# Mutating a minibinder against the lipid A acyltransferase PagP

Target, PagP: MNRYLLTTLSAPLLALFFSFSLQAAMLSQEIKSGWDTFTGNVQQTWQQPDAIDVYVPAITWHNRWTYDEEHIHRYNERPWGAGGGVSRYDEKGNWHGLYLMAFKDSFNKWEPFGGYGWEATWRPLQDQNFHYGLGYTAGVTARHNWGYYPVPAILPLASIGYGSLNFQMTYIPGTYNNGNVYFAWLRWQF

Starting binder, 63 residues: QREEERRRKLLLAIAGALLLIALFGVAEESDDKEAAVARMFRLIAFQQEIMRQLFEDDDDDDF

Predicted complex (target, then binder):
């Protein structure tokens, strides 16, 4: 092979390899930084909480627009259970929680759920008691329809609250007769 | 085996959840609350679509 032809072909390949390697290193650093932040927030919430929380399930609601009547009649929408945890508000005013909950699921069977929650929190009024939040929870559950294997769950959170009392909810999107469920609870801080 | 395939699906779901948690950690550092939440909700919607495709044989809600 001509020496100039080999040099010409290898230069573009080296540039592509370097660009890929640099992008991989930058992504790896971002992932590591995110893990460090998450674990630090979990650790701080456990070690330095502002409050102890009590969770009382209130409502499970299957979206009537995506379920037929037969499926709706099979499901329990009056959940029963309780939970507890610890929580804090950080320097940005955002909410962090660690919780363990047990409740009756849509099939009226006990389901444990434990994990971490985070909400960006807004306090829009001069009365700092009113607040609302949006965020996520990352936890582990064991469901009877999965043979009670531990399964990770990452779900959106939304809440409204006044002082120490909060109404908090999640939504699981889905398809016809599958998912599209609202689950809400009361959370009281002490 | 079917049990082995189910176990692989669970391991993929765990790996995806771990990656998502790292990305949420990045978002929790942001001072832009609206952008952080919007990013989180888009990632959750994407992850839930992936989970639906991996486990679509169930006739249950998630709660």
């Amino acid at each position: 092979m001509n020496r100039y032809l080999l040099t010409t072909l290898s230069a573009p390949l080296l540039a592509l390899f370097f660009s890929f390697s640099l992008q991989a290193a930058m992504l790896s650093q971002e992932i590591k930084s995110g893990w460090d932040t998450f674990t630090g927030n979990v650790q701080q919430t456990w070690q330095q909480p502002d409050a102890i929380d009590v969770y009382v399930p209130a409502i499970t609601w299957h979206n009537r627009w995506t379920y037929d009547e037969e499926h709706i009649h099979r499901y329990n929408e009056r959940p029963w259970g309780a939970g507890g945890g610890v929580s804090r508000y950080d320097e940005k005013g955002n909410w962090h929680g660690l919780y363990l909950m047990a409740f009756k699921d849509s099939f009226n069977k006990w389901e444990p759920f434990g994990g971490y929650g985070w909400e960006a929190t807004w306090r829009p009024l001069q009365d700092q008691n009113f607040h609302y939040g949006l965020g996520y929870t990352a936890g582990v559950t064991a469901r009877h329809n999965w043979g009670y294997y531990p399964v990770p769950a990452i779900l959106p959170l939304a809440s409204i609250g006044y002082g120490s009392l909060n109404f908090q909810m999640t939504y699981i999107p889905g398809t016809y007769n599958n998912g599209n469920v609202y689950f809400a609870w009361l959370r009281w801080q002490f | 085996q079917r049990e082995e395939e189910r176990r692989r699906k669970l391991l993929l779901a765990i790996a995806g959840a771990l990656l998502l948690i790292a990305l949420f950690g990045v978002a929790e550092e942001s001072d832009d609350k609206e952008a952080a939440v919007a990013r989180m909700f888009r990632l959750i919607a994407f992850q839930q679509e992936i989970m639906r495709q991996l486990f679509e044989d169930d006739d249950d809600d998630d709660f």

The site combined an α-helix of PagP, bearing I31, W35 and F38, with a largely hydrophobic β-sheet face that included W118, W122, Y136, I154 and P156. The binder lay against it with two helices and an acidic tail. Every structure and every effect on binding described here was computed, and none was measured.

Each mutant was made from the best design so far, called the reference, and compared with it. Mutations always refer to the binder.

## 1. L19E/K33L/I44T

L19E/K33L/I44T lowered the predicted affinity. Binder K33, in the second helix, had hydrogen-bonded to target N94 and the backbone of target K92 and T121. Leucine cannot make these side-chain bonds and simply rested against target W118 and A120. The binder also lost contact with target I31 at position 19, while T44 exchanged target P156 for I154 and L155. Any of the three mutations could have contributed, and the starting design remained the reference.

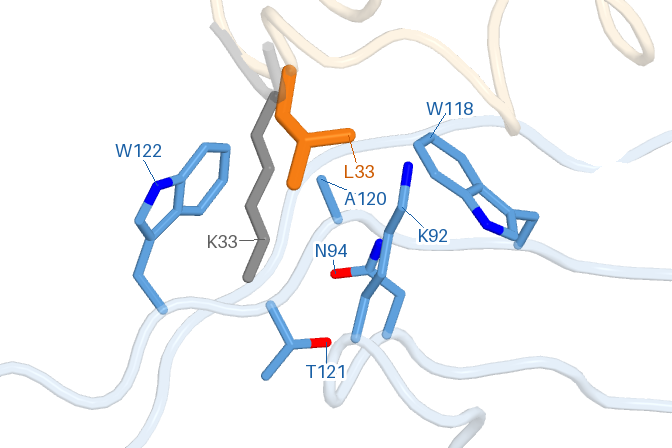
K33L near target K92, N94, A120 and T121, with the old side chain in gray, the new one in orange and target residues in blue. In every panel, a dashed line is a polar contact in that particular model; the description keeps to bonds found in a majority of the models.

## 2. E28A/K33P/D62P

With E28A/K33P/D62P, predicted affinity was essentially unchanged. Binder E28, in the first helix, gave up hydrogen bonds to target N41, Y116 and Y136, and P33 retained only target W122. In the tail, P62 met target I172 and G179. New nonpolar contacts may have offset the losses, but the polar bonds at 28 and 33 were evidently not indispensable. The reference was retained.

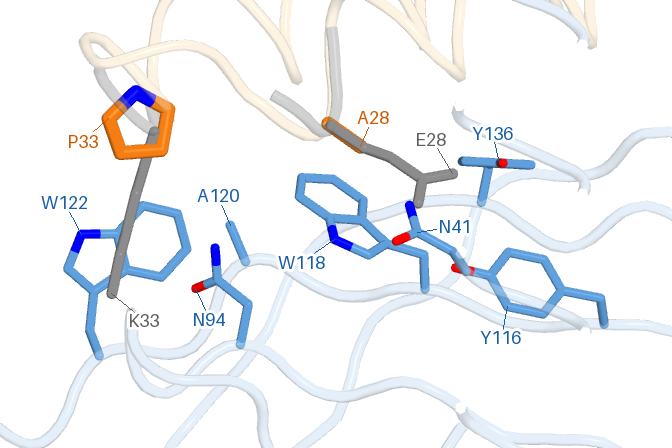
E28A and K33P near target N41, N94, Y116, W122 and Y136.

## 3. M40Y/F55W

Predicted affinity was far lower for M40Y/F55W, which was discarded. Binder Y40 touched target W118 and Y136, as methionine had, and neither residue at 55 made lasting contact. A rigid ring may have fitted those aromatics less well than flexible methionine, since binder E28 and F41 each lost a contact. These small changes did not explain so large a drop.

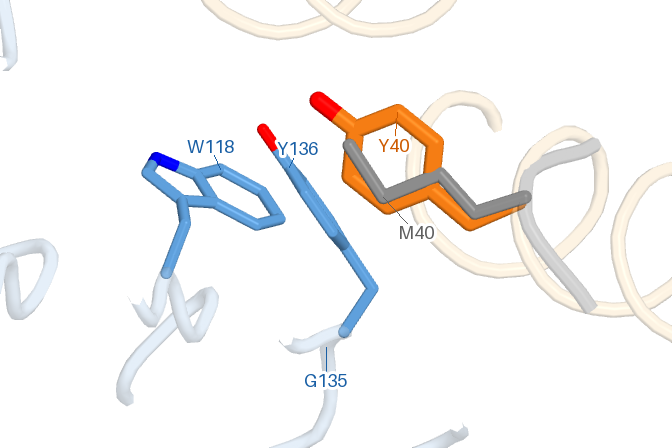
M40Y beside target W118, G135 and Y136.

## 4. A17S/L19V

A17S/L19V matched the reference in predicted affinity and was not kept. In the binder's first helix, S17 lay against target P152, whereas alanine had grazed target I154. The shorter V19 no longer reached target I31, suggesting that this contact mattered little.

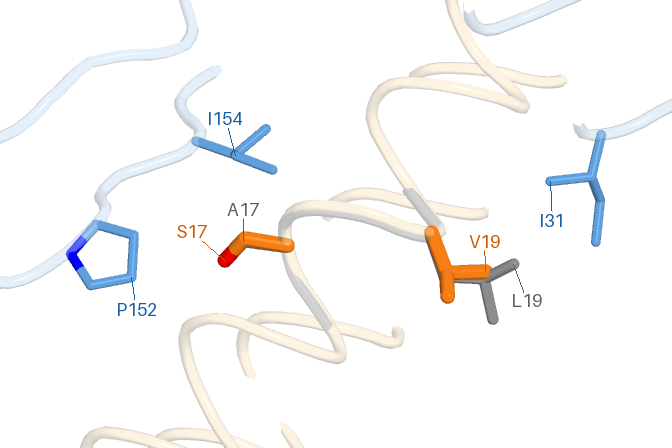
A17S and L19V with target I31, P152 and I154.

## 5. L18A/A22G/D61L

L18A/A22G/D61L made no appreciable difference to predicted affinity, so the reference stood. Binder A18 still touched target W35 and added a backbone hydrogen bond to it. G22 only brushed the target helix, but binder L23 now met target I31, perhaps compensating. Position 61 remained peripheral.

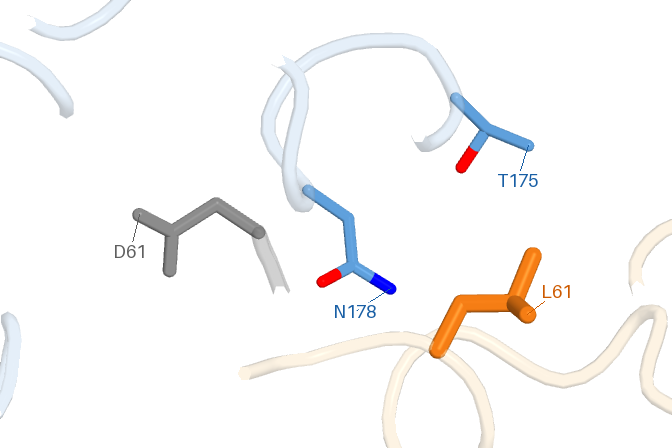
D61L near target T175 and N178, with the old binder laid onto the new pose.

## 6. I14F/I21V

I14F/I21V raised the predicted affinity and became the reference. Binder I14 had made no persistent contact, but phenylalanine reached target V140, P150, V151 and P152. Aromatic rings sit well against proline and valine, so covering this nonpolar patch was a likely source of the gain. Binder V21 kept target F38 and added W35, so this pair alone could not assign the credit.

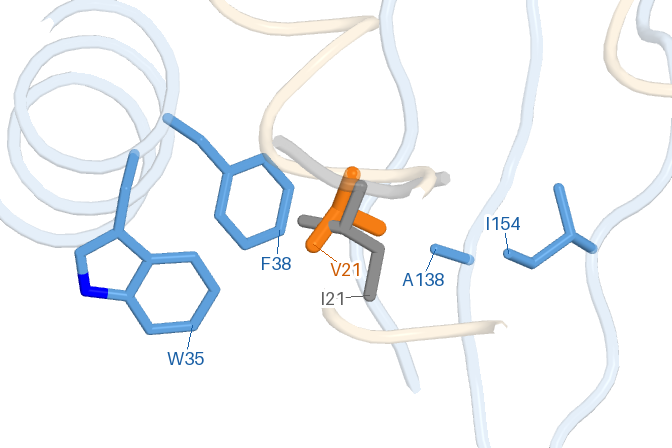
I21V among target W35, F38, A138 and I154.

## 7. L10V/F24L

Predicted affinity held steady with L10V/F24L, and neither mutation was carried forward. Binder position 10 stayed at the fringe of the interface, near target P150. L24 preserved contact with target Y136 but lost I154, suggesting that a smaller hydrophobic side chain could serve here.

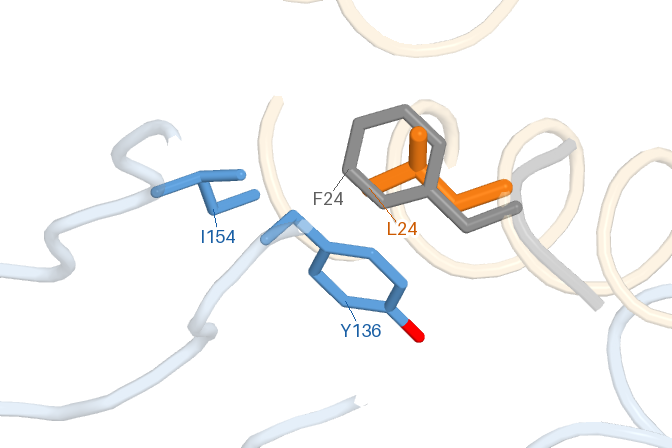
F24L beside target Y136 and I154.

## 8. V21I/V26E

V21I/V26E left predicted affinity about the same and was set aside. The restored binder I21 touched target W35, F38 and A138. Binder E26 replaced valine's contact with target E30 by hydrogen bonds to target S33 and the G34 backbone, without net benefit. Tolerance of the reversal at 21 pointed to F14 as the more important mutation in mutant 6.

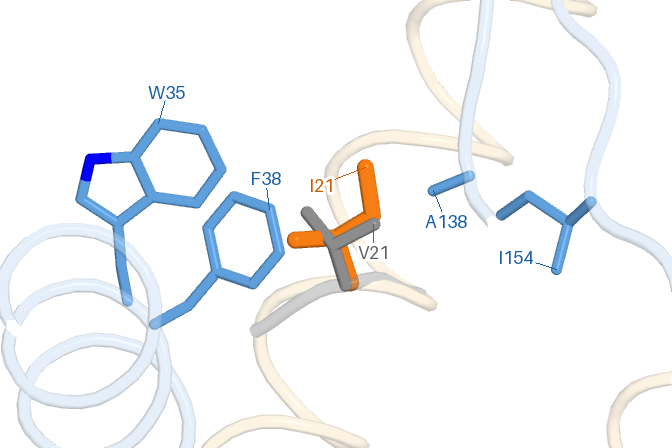
V21I among target W35, F38, A138 and I154.

## 9. F14Y/F41L

For F14Y/F41L, predicted affinity was comparable to that of the reference, which was retained. Binder Y14 stayed against target P150 and P152, losing V140 and V151 but hydrogen-bonding to the P150 backbone. Either aromatic ring therefore seemed acceptable. In the second helix, binder L41 gave up most of phenylalanine's contact with target L134, G135 and P156 at no evident cost.

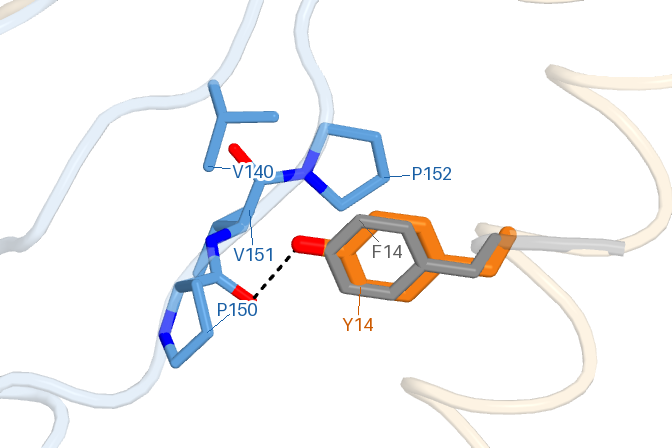
F14Y beside target V140, P150, V151 and P152.

## 10. R6P/A22E/F63R

R6P/A22E/F63R had lower predicted affinity and was rejected. Binder P6 lost arginine's contact with target Y149, and proline may also have disturbed the first helix. Binder E22 placed a charge against hydrophobic target I31 and W35, while position 63 lacked a stable partner before and after. The pose shifted and binder F14 lost target V151, leaving no single cause identifiable.

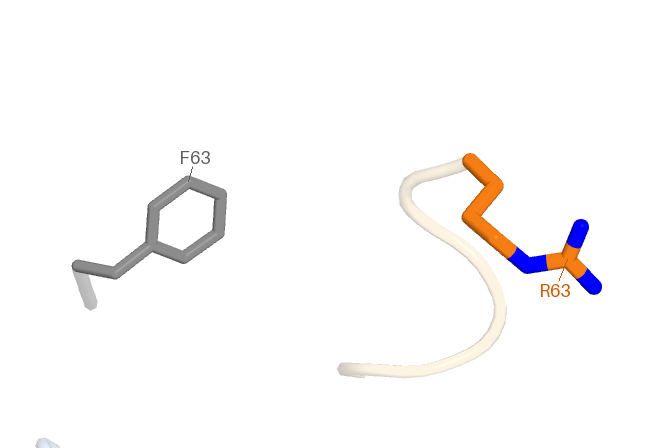
F63R, with the old binder laid onto the new pose and no target residue close enough to be drawn.

## 11. F14I/L18D/F63H

Predicted affinity fell with F14I/L18D/F63H, and the reference stayed. Binder I14 touched only P152 of the target patch that phenylalanine had covered. Binder D18 offered a carboxylate, a poor partner for an indole face, and scarcely reached target W35. H63 found no lasting contact, and the pose again moved. Weaker hydrophobic contact along the first helix was a plausible explanation.

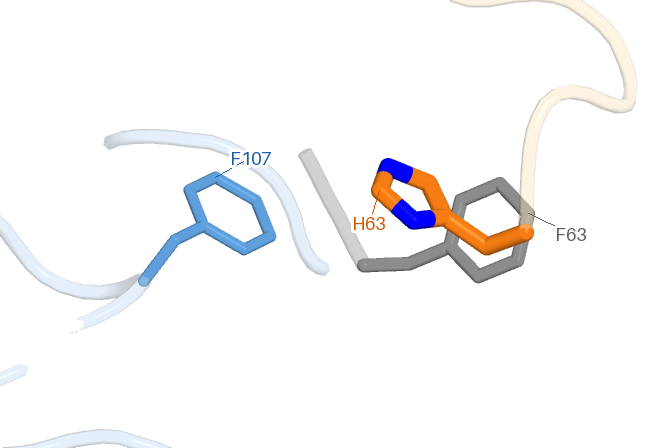
F63H near target F107, with the old binder laid onto the new pose.

## 12. E3R/E28K/K33E

The charge reversals E3R/E28K/K33E gave lower predicted affinity and were dropped. Binder K28 kept a hydrogen bond to target Y116 but lost those to N41 and Y136. Binder E33 formed a salt bridge with target K92, while binder D31 lost its own, and R3 lost a marginal contact with target Y149. Since mutant 2 had tolerated removal of the charges at 28 and 33, opposite charges may have been more disruptive than neutral residues.

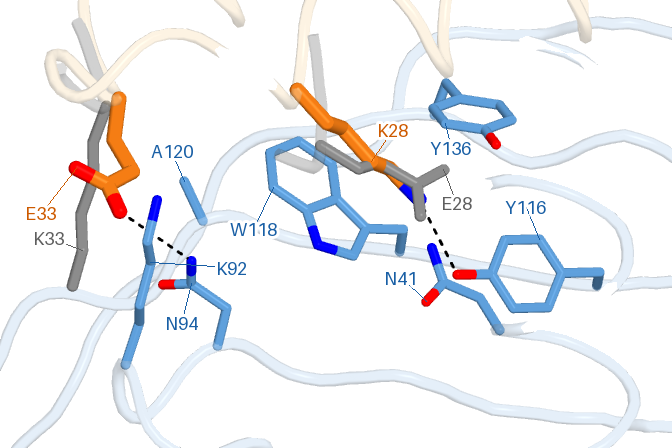
E28K and K33E near target N41, K92, N94, Y116 and Y136.

## 13. F14I/K33L/E34W

F14I/K33L/E34W also reduced the predicted affinity, leaving the reference in place. Binder I14 again reached only target P152, and L33 lost lysine's hydrogen bonds. Binder W34 spread across target W122, Y132 and L134, replacing a hydrogen bond to W122, but this added surface did not rescue the mutant. Both mutants containing F14I had now fared worse, consistent with a preference for a ring at 14.

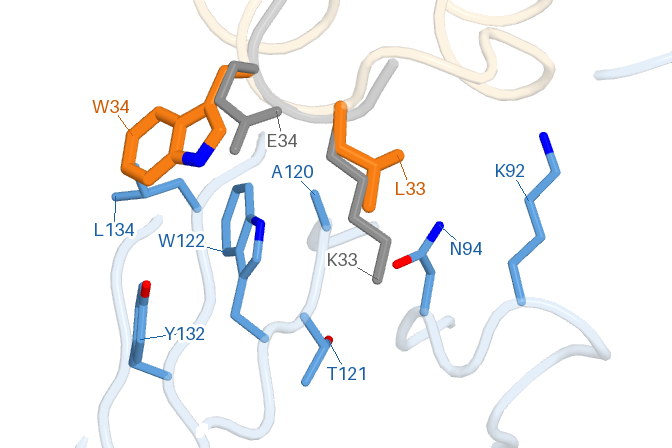
K33L and E34W near target K92, N94, W122, Y132 and L134.

## 14. L18A/F41D/Q47H

Predicted affinity was higher for L18A/F41D/Q47H, which became the reference. Binder Q47, in the second helix, had only grazed target I154. Histidine lay against that residue and hydrogen-bonded to its backbone, a pairing suited to a ring that is both flat and polar. Meanwhile, binder A18 made only slight contact with target W35, and D41 lost phenylalanine's contacts altogether. H47 was thus the likeliest contributor, although it was not tested alone.

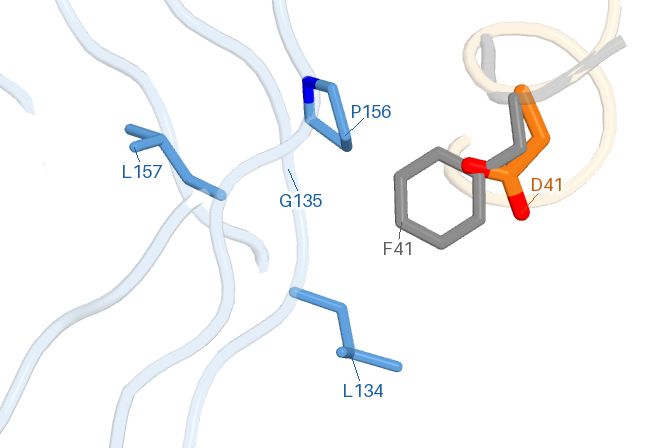
F41D near target L134, G135, P156 and L157.

## 15. L10V/K33P/D62P

L10V/K33P/D62P neither raised nor lowered predicted affinity appreciably and was not adopted. Binder V10 lost target Y149, and P62 traded a backbone hydrogen bond to target N178 for contact with G179. Binder P33 again kept only target W122. Proline is often accommodated at the start of a helix, which might explain its tolerance here, whereas mutants carrying leucine or glutamate at 33 had fared worse.

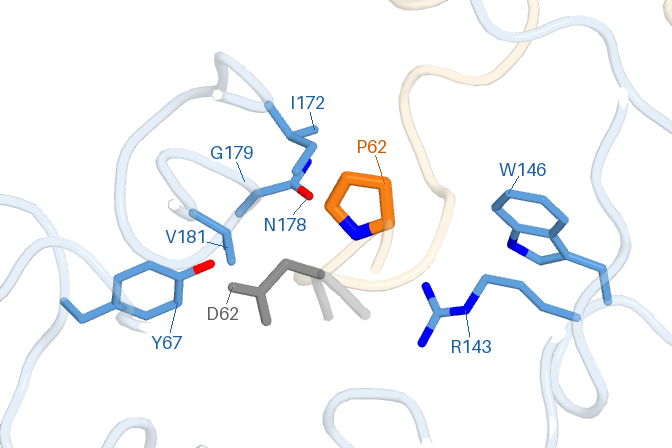
D62P near target R143, I172, N178 and G179.

## 16. A15E/D58A

No real change in predicted affinity followed A15E/D58A, so the reference was kept. Binder position 15 had no consistent partner with either side chain, and D58 had merely skimmed target N178. Both appeared to lie outside the working interface.

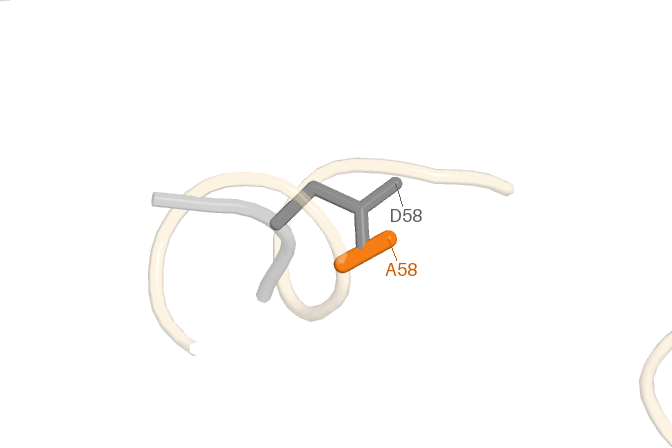
D58A, with no target residue close enough to be drawn.

## 17. L19I/A22G

L19I/A22G was level with the reference in predicted affinity and did not replace it. Binder I19 and G22 touched the target helix only lightly. As in mutant 5, binder A18 gained a backbone hydrogen bond to target W35 and binder L23 met target I31. Binder L20 lost target I154, so contacts seemed redistributed rather than improved.

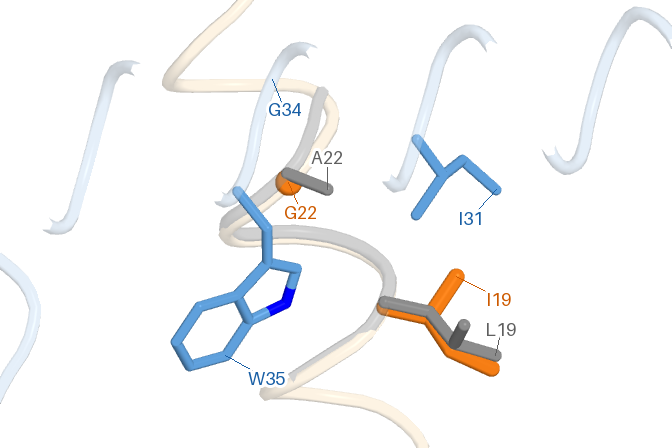
A22G and L19I beside target I31, G34 and W35.

## 18. A22G/V26A/D41F

With A22G/V26A/D41F, predicted affinity stayed much the same, and the reference stood. Binder G22 brought a similar rearrangement, and A26 kept valine's contact with target E30. Restoring binder F41 recovered target L134 and P156 without a net gain. This suggested that position 41 was permissive and that aspartate had not driven the improvement in mutant 14.

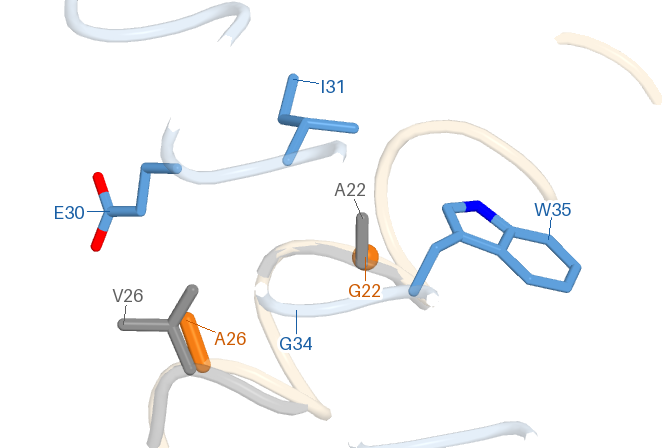
A22G and V26A beside target E30, I31, G34 and W35.

## The final design

The best design was mutant 14, which carried I14F/L18A/I21V/F41D/Q47H. Its predicted affinity was higher than that of the starting binder, and its interface was modelled with confidence.

Final binder: QREEERRRKLLLAFAGAALLVALFGVAEESDDKEAAVARMDRLIAFHQEIMRQLFEDDDDDDF

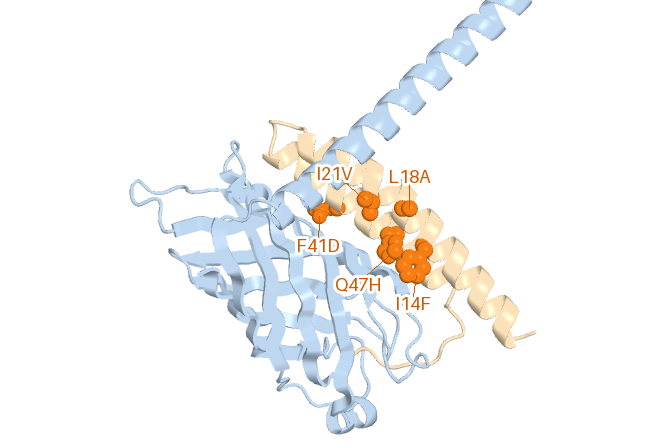
The final complex, with the target in pale blue, the binder in pale orange and the side chains that differ from the start as orange spheres.

## What PagP asks of a binder

The predictions favored an aromatic ring at binder position 14, either phenylalanine or tyrosine, over target P150 and P152. They also favored the design with histidine at 47, which met both the side chain and backbone of target I154. Both preferences were inferred from combined mutations.

Hydrophobic binder residues carried much of the remaining interface: valine or isoleucine at 21 against target F38, phenylalanine or leucine at 24 against target Y136, and methionine at 40 against target W118 and Y136. Alanine or glycine suited binder position 22, beside the target helix. Binder E28 and K33 supplied hydrogen bonds, although alanine and proline, respectively, were tolerated. Position 41 accepted very different side chains.

The predictions disfavored mutants that removed the ring at 14, put leucine at 33, reversed the charges at 28 and 33, or placed acidic residues at 18, 19 or 22, along the hydrophobic face of the target helix. Mutants replacing binder F63 also fared worse, though always alongside other suspect changes. The combination most clearly to avoid was M40Y/F55W.